Biochemist: The target is a nitroreductase family deazaflavin-dependent oxidoreductase from a Chloroflexota bacterium: MTSDYAEFTRMLMDDIRSHGAVTTGPMAGRPLMILTTTGARTGQERTAIVTYTRDADRYVIAASKSGAPTNPAWYYNLQANPEVTVELGGEKLRAHARVTSGAERDRLWKQHAEERPEFREYPKMTDRVIPMILLERID

The starting design is a 68-residue minibinder: MSDKEKIRELFKENFPEYPGKVAEEVAKNAGPIKSKIDILQVIFIVEVLTQVEEDAEKFYEILKKAYQ

Predicted structure:
């Protein structure tokens, strides 16, 4: 990442840490978290900015990659190392990530797509079943 | 060609592995390009939508060249 984009994203990350969303630009108000996983191949911490929804006191994220045929890197990372860090809304917390299946996955998908309707198009673009991940606070 | 149309076509051309609807979504969220900050906002959109920092960085170089 170039230094000017890195500086720009740092400012946006500060918004996410403070508000759980960016406050300016075309993505303003979108619920975003900073997700830190451990790289499955490298062991290095990797950060991603991920759209989320809530299920009670848990966070829900979708490995949608906007309908691309492959899963995001953080999906593979959290399977290898399921303890992750989540930063949003004035909090930095450790969470246990669990890939859901069957009826639980389908319920979380439906709930997520109701809150974020743009997600409804992604399954139409790919043959893969989009994984739904629950993040439960452990600290 | 509008900034949205230009961004859509550049994304489609350079990232054919993504479904065409991804290029549409990037373009839909893009504002007019009047300065570097507008380009950076598009790149943030790409990073959030694709979840691939490397693709966002690659597209940043493409847009910088296109808007020289």
């Amino acid at each position: 990442m170039t230094s000017d984009y890195a500086e720009f994203t740092r400012m946006l990350m500060d918004d996410i840490r403070s508000h759980g969303a960016v406050t300016t630009g075309p993505m303003a108000g979108r619920p975003l978290m900073i997700l830190t996983t451990t790289g499955a191949r490298t062991g290095q911490e990797r950060t991603a900015i991920v759209t989320y929804t809530r299920d009670a006191d848990r966070y829900v994220i979708a490995a949608s990659k906007s309908g691309a045929p492959t899963n995001p890197a953080w999906y593979y990372n959290l399977q290898a190392n399921p303890e992750v860090t989540v930063e949003l809304g004035g909090e930095k917390l450790r969470a246990h990530a669990r890939v859901t299946s069957g009826a639980e996955r389908d319920r979380l998908w439906k709930q997520h797509a109701e809150e974020r309707p743009e997600f409804r198009e992604y399954p139409k673009m790919t043959d893969r079943v989009i994984p739904m991940i629950l993040l439960e606070r452990i600290d | 060609m509008s900034d949205k149309e230009k961004i859509r076509e550049l994304f489609k051309e350079n990232f054919p592995e993504y479904p065409g609807k991804v290029a549409e979504e990037v373009a839909k969220n893009a504002g007019p390009i009047k300065s570097k900050i507008d380009i950076l906002q598009v790149i943030f959109i790409v990073e959030v939508l694709t979840q691939v920092e490397e693709d966002a960085e690659k597209f940043y170089e493409i847009l910088k060249k296109a808007y020289q």

What does the site look like?

Structural biologist: The target offers a largely hydrophobic surface around Y5, F8, L12, P26, M27, L32 and I49, and a more polar loop carrying S64, K65 and S66. The binder's third helix provides most of the contact. All structures and outcomes here are computed predictions, with no experimental measurements behind them.

Biochemist: Call the best design so far the parent. How does a candidate with I37V, I45V and E57K compare?

Structural biologist: It is about as likely to bind, by the model, so the parent stays. Binder V45 still lies against target P26 and M27, and V37 only grazes target F8. Binder K57 touches target M1 but loses the hydrogen bond to its backbone.

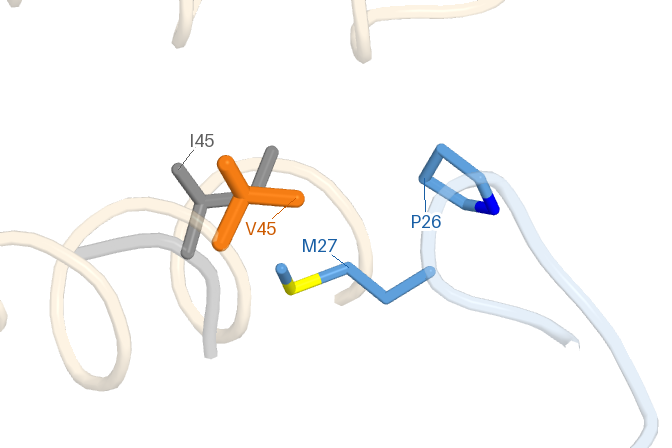
I45V beside target P26 and M27, with the old side chain gray, the new one orange and target residues blue. Dashes in these pictures mark polar contacts in a single prediction; some don't hold up in repeat predictions, and the text doesn't count them.

Biochemist: What about V52E?

Structural biologist: The modelled interface improves greatly, and this becomes the parent. In this binder loop, valine hardly reaches target K65. Glutamate forms a salt bridge with it, rests against target P72 and hydrogen-bonds to the A73 backbone. Binder Y18 also gains a hydrogen bond to that lysine. A carboxylate probably suits this spot because both a positive charge and a backbone donor are within reach.

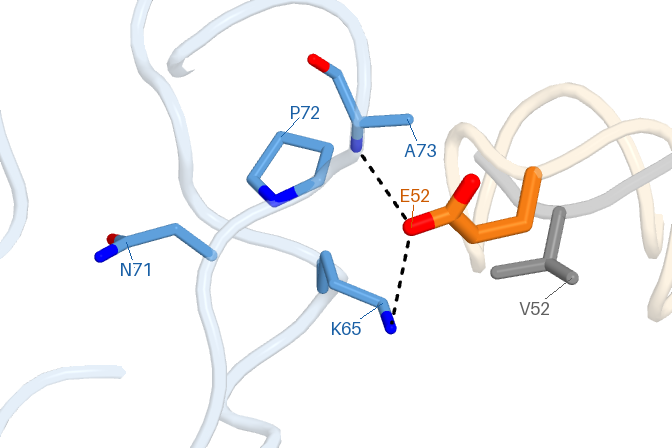
V52E with target K65, N71, P72 and A73.

Biochemist: And P19V, I43E and E53D?

Structural biologist: They are predicted to destabilize the complex severely. The binder shifts, and its V19 loses proline's contacts with target G67, A68 and M125. Binder E43 gives up packing against target Y5. A new salt bridge from binder D53 to target K65 apparently cannot compensate.

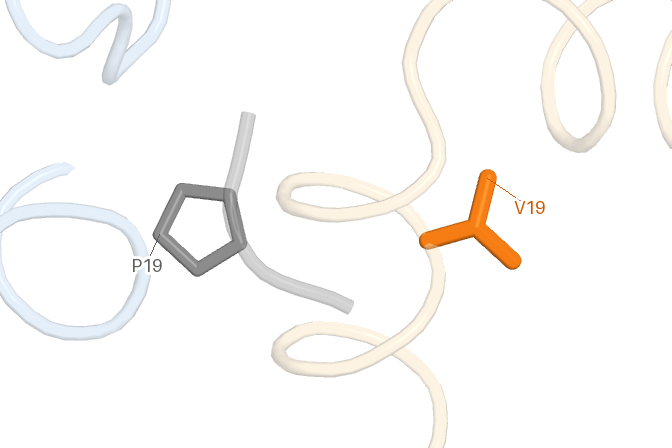
P19V, with the old binder laid onto the new pose.

Biochemist: How do V22Y, Q41M and E61Q fare?

Structural biologist: That candidate is much less likely to bind, by the model. Locally, little explains it: binder Y22 still meets target S66, M41 keeps target F8 and adds P26, and binder Q61 stays peripheral. The cost may lie elsewhere, since binder F44 loses target M27 and binder L49 loses its backbone-to-backbone bond with target S66.

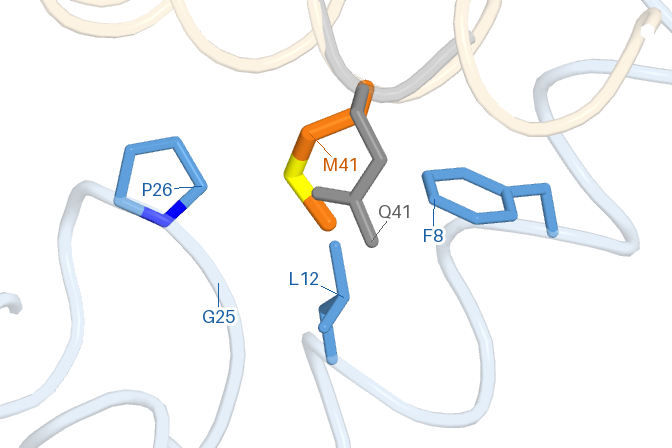
Q41M with target F8, L12, G25 and P26.

Biochemist: What happens with G20L, Q41W and E57D?

Structural biologist: Predicted stability hardly changes, and the parent stays. Binder W41 extends beyond target F8 to L12, T24, G25 and P26, while the shorter binder D57 loses target M1. Position 20 makes no lasting contact either way. Gain and loss may cancel.

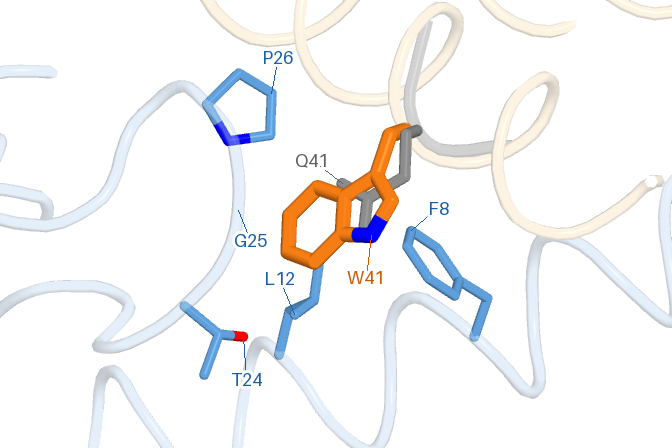
Q41W with target F8, L12, T24, G25 and P26.

Biochemist: Take F44L, T50W and E52L.

Structural biologist: The modelled interface deteriorates sharply. Binder F44 spans target L12, V22, M27, L32 and I49, whereas leucine reaches only L12 and M27. Binder L52 forfeits the salt bridge to target K65 and the bond to A73. These losses probably outweigh the new contacts of binder W50 with target S66 and Y122.

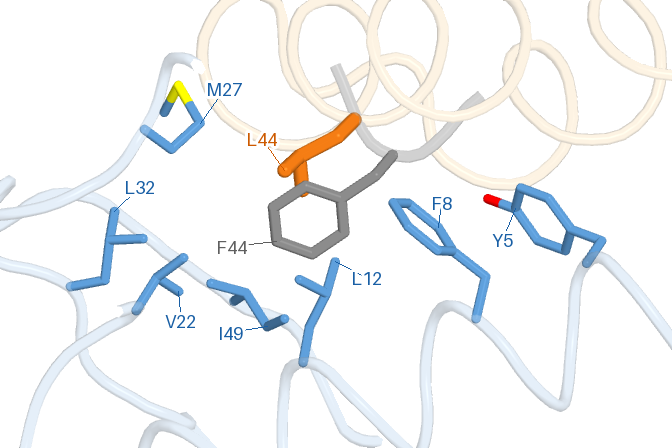
F44L with target L12, V22, M27, L32 and I49.

Biochemist: What does K21Q do alone?

Structural biologist: It leaves predicted binding about level and is not kept. This second-helix position loses its salt bridge to target E121 but still touches M125, suggesting that the charge pair contributes little.

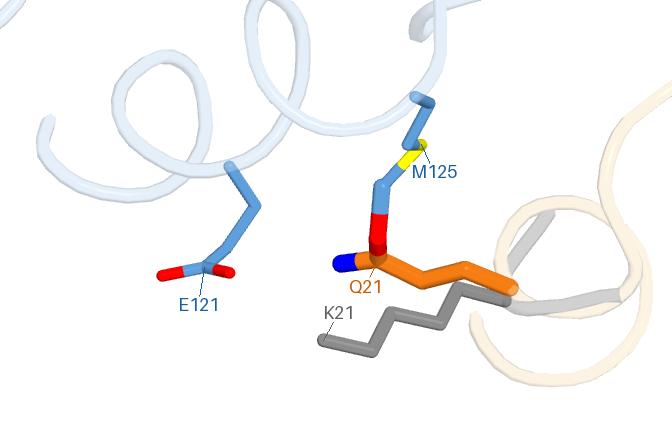
K21Q with target E121 and M125.

Biochemist: And Y18S, P19H and L49Q?

Structural biologist: Together they are predicted to destabilize the complex. Binder S18 loses tyrosine's hold on target K65 and A68, and binder H19 only brushes that loop. Binder Q49 hydrogen-bonds to target S66, but that seems insufficient to replace the lost packing.

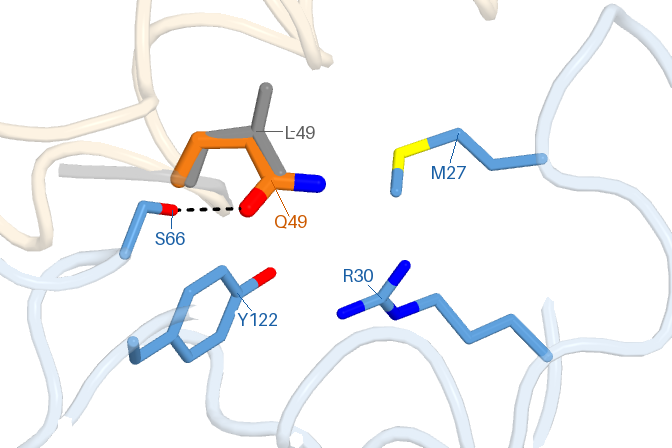
L49Q with target M27, R30, S66 and Y122.

Biochemist: How about F44P, E47M and E57Q?

Structural biologist: This candidate is more likely to bind, by the model, and becomes the parent. Binder M47 trades a hydrogen bond with target Y5 for packing against T9 and I49, while binder Q57 picks up that tyrosine. Binder P44 touches target F8 and L12, a smaller patch than phenylalanine covers. Proline usually strains a helix, so the gain may come despite it, but the mutations are not separated.

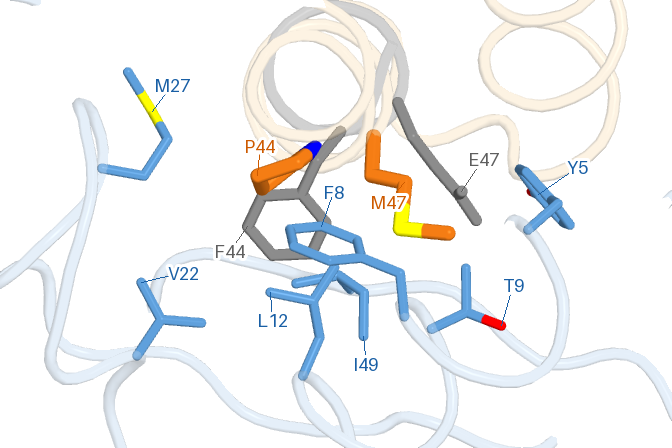
F44P and E47M with target Y5, F8, T9, L12 and I49.

Biochemist: What comes of E53P?

Structural biologist: The modelled interface holds about steady, and the parent stays. This fourth-helix position exchanges a hydrogen bond to target T47 for contact with A48, apparently an even trade.

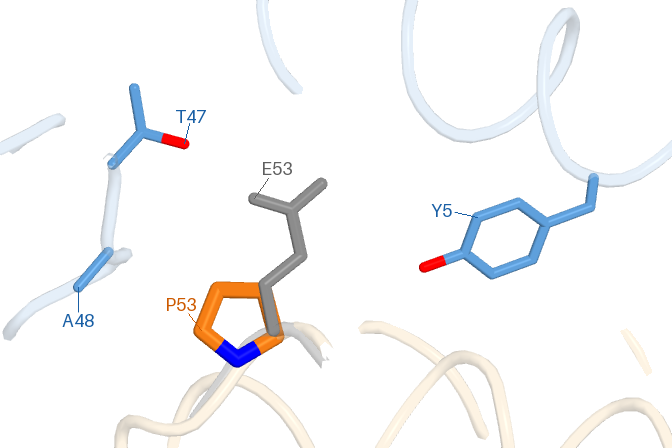
E53P with target Y5, T47 and A48.

Biochemist: And I43A?

Structural biologist: It is predicted to be roughly neutral, so the parent is unchanged. Alanine keeps target Y5 but loses F8. Binder L40 gains target Y5 and binder M47 gains target L12, perhaps making up the difference.

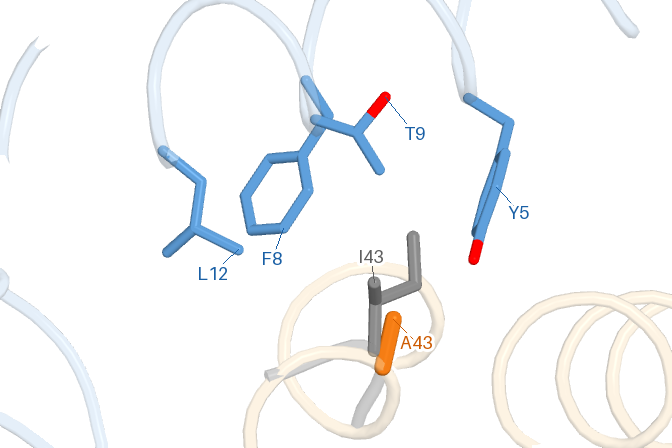
I43A with target Y5, F8, T9 and L12.

Biochemist: Consider K36R, T50Y and E53L.

Structural biologist: Binding becomes far less likely, by the model. Binder R36 preserves the salt bridge to target D4, and position 50 still scarcely meets target K65. Binder L53 replaces the hydrogen bond to target T47 with packing against T47 and I49. Binder Y18 loses its bond to target K65, but these changes do not clearly explain so large a drop.

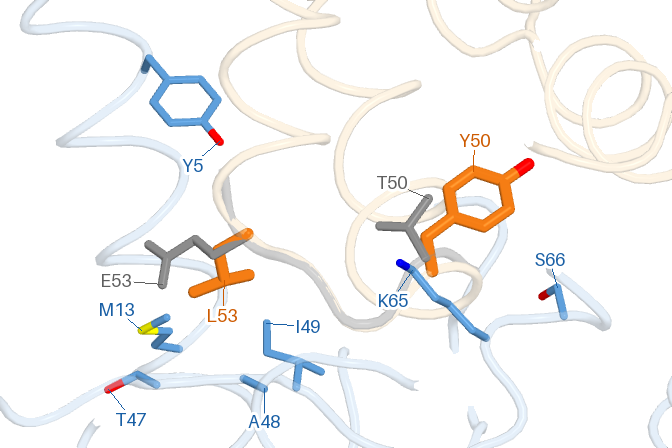
E53L and T50Y with target T47, A48, I49, K65 and S66.

Biochemist: What about I43F?

Structural biologist: That mutation is predicted to destabilize the complex. Phenylalanine keeps target Y5 and loses F8, just as alanine does without penalty. The lost contact is therefore an unlikely cause; the ring may be too bulky beside the target helix.

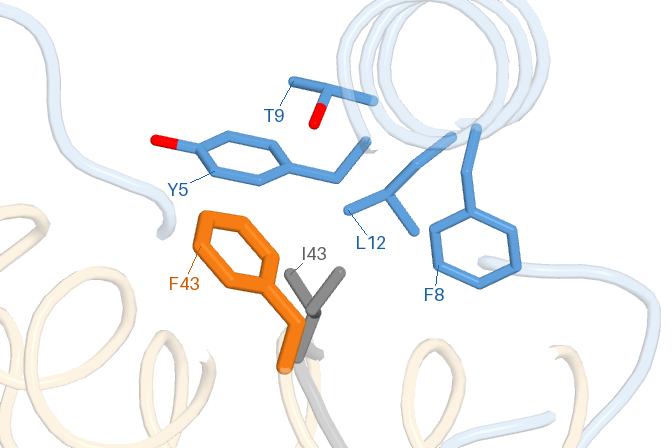
I43F with target Y5, F8, T9 and L12.

Biochemist: How do Y18R, Q41F and A56K compare?

Structural biologist: The modelled interface deteriorates greatly. Binder R18 loses tyrosine's contacts with target K65 and A68, and binder E54 loses its salt bridge to target R46. Binder F41 adds target G25 and binder K56 leans on target Y5, seemingly too little in return.

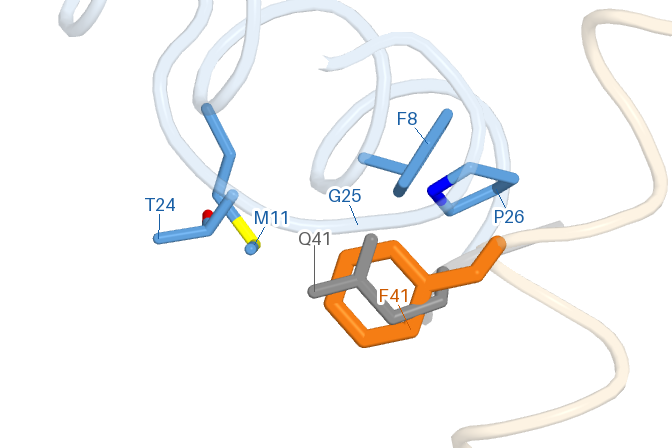
Q41F with target F8, M11, T24, G25 and P26.

Biochemist: And E17H, P19R and L49V?

Structural biologist: Predicted binding is much the same, and none is kept. Binder H17, like glutamate, only skims target P69. Binder R19 gives up proline's packing against target A68, P69 and M125, while the binder V49 backbone still bonds to target S66. Proline 19 thus seems replaceable in this setting.

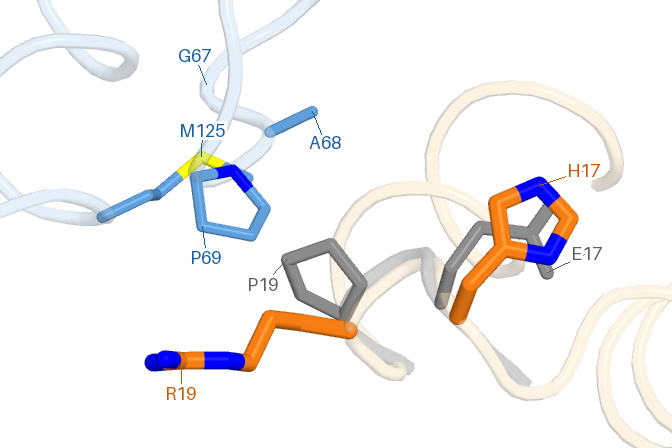
P19R and E17H with target G67, A68, P69 and M125.

Biochemist: What happens with V22T, I43A and P44F?

Structural biologist: They are predicted to stabilize the complex, giving a new parent. Binder F44 again reaches target L12, V22, M27, L32 and I49, while binder A43 hardly touches target Y5. Binder T22 brings a hydroxyl and bonds to the target S66 backbone, and binder E25 gains bonds to target S66 and Y122. Both the refilled hydrophobic patch and the polar bonds plausibly help.

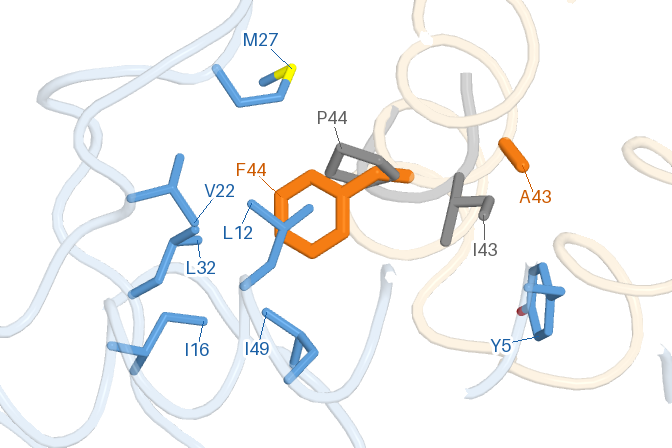
P44F and I43A with target Y5, L12, V22, M27, L32 and I49.

Biochemist: Take T22Y, L40W and M47L.

Structural biologist: This candidate is far less likely to bind, by the model. Binder W40 adds target T9 and L12, but binder L47 loses that threonine and barely reaches target I49. Binder Y22 bonds to the backbone of target K65 instead of S66, and binder Y18 loses its packing there. The larger rings may be displacing their neighbours.

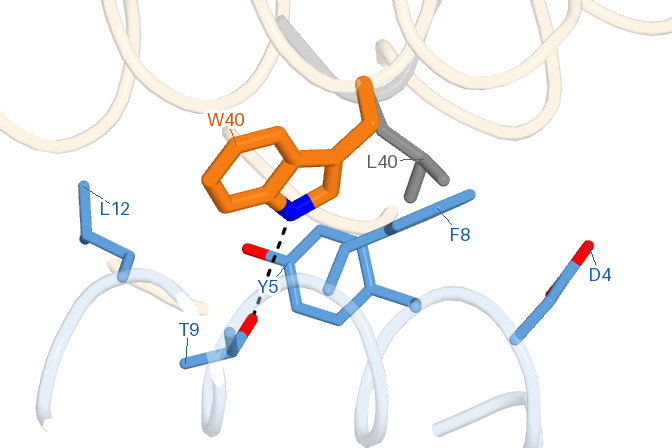
L40W with target D4, Y5, F8, T9 and L12.

Biochemist: What of K21H, K36R and Q57V?

Structural biologist: The modelled interface is about as good, and the parent stays. Binder H21 replaces a salt bridge with packing against target E121 and Y122, and binder R36 still pairs with target D4. Binder V57 keeps touching target Y5 but loses M1.

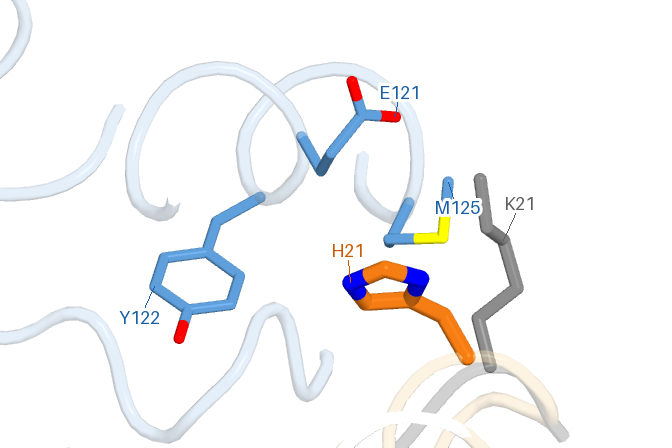
K21H with target E121, Y122 and M125.

Biochemist: And Y18W, N29F and L40M?

Structural biologist: They are predicted to destabilize the complex strongly. Each keeps its target partners: K65 and A68 for position 18, M27 for 29, and Y5 and F8 for 40. However, binder P19 loses target G67 and A68, and binder T22 loses its bond to target S66. Added bulk may unsettle the fit against that loop, though no single mutation can be blamed.

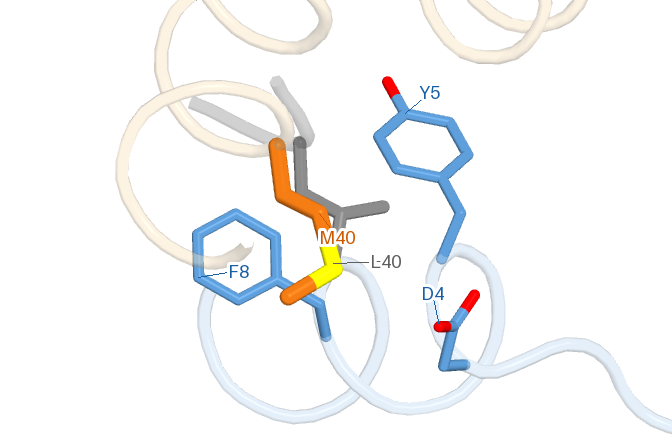
L40M with target D4, Y5 and F8.

Biochemist: Which design is best overall?

Structural biologist: It carries V22T, I43A, E47M, V52E and E57Q, with F44 restored. Its predicted interface is confident, and it is far more likely to bind than the start, by the model: MSDKEKIRELFKENFPEYPGKTAEEVAKNAGPIKSKIDILQVAFIVMVLTQEEEDAQKFYEILKKAYQ

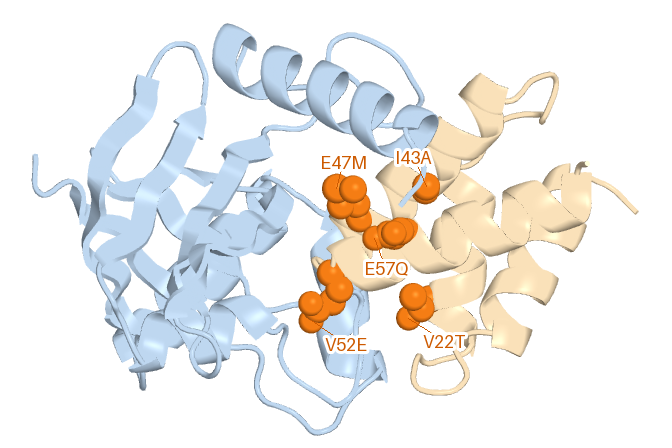
The final complex, with the target pale blue, the binder pale orange and side chains that differ from the start as orange spheres.

Biochemist: So what does this target want from a binder?

Structural biologist: The predictions most clearly favor glutamate at binder position 52, facing target K65 and the A73 backbone. They also favor a hydrophobic third-helix face of L40, F44, I45, M47 and V48, covering the target from Y5 and F8 across to M27, L32 and I49. Against the target's K65 loop, they favor tyrosine at binder 18, a small hydrogen-bonding residue at 22, and hydrogen bonds from Q51 and the L49 backbone. Those preferences rest on combined mutations or contacts alone, so they are less certain.

Binder positions 21 and 57 tolerate variety, and either lysine or arginine at 36 pairs with target D4. The predictions favor keeping binder 43 modest in size and nonpolar. They disfavor phenylalanine there, along with combinations that replace Y18 or put tyrosine at 22. Extra contact from a large side chain is no guarantee of better predicted binding, especially when the fit against the target loop suffers.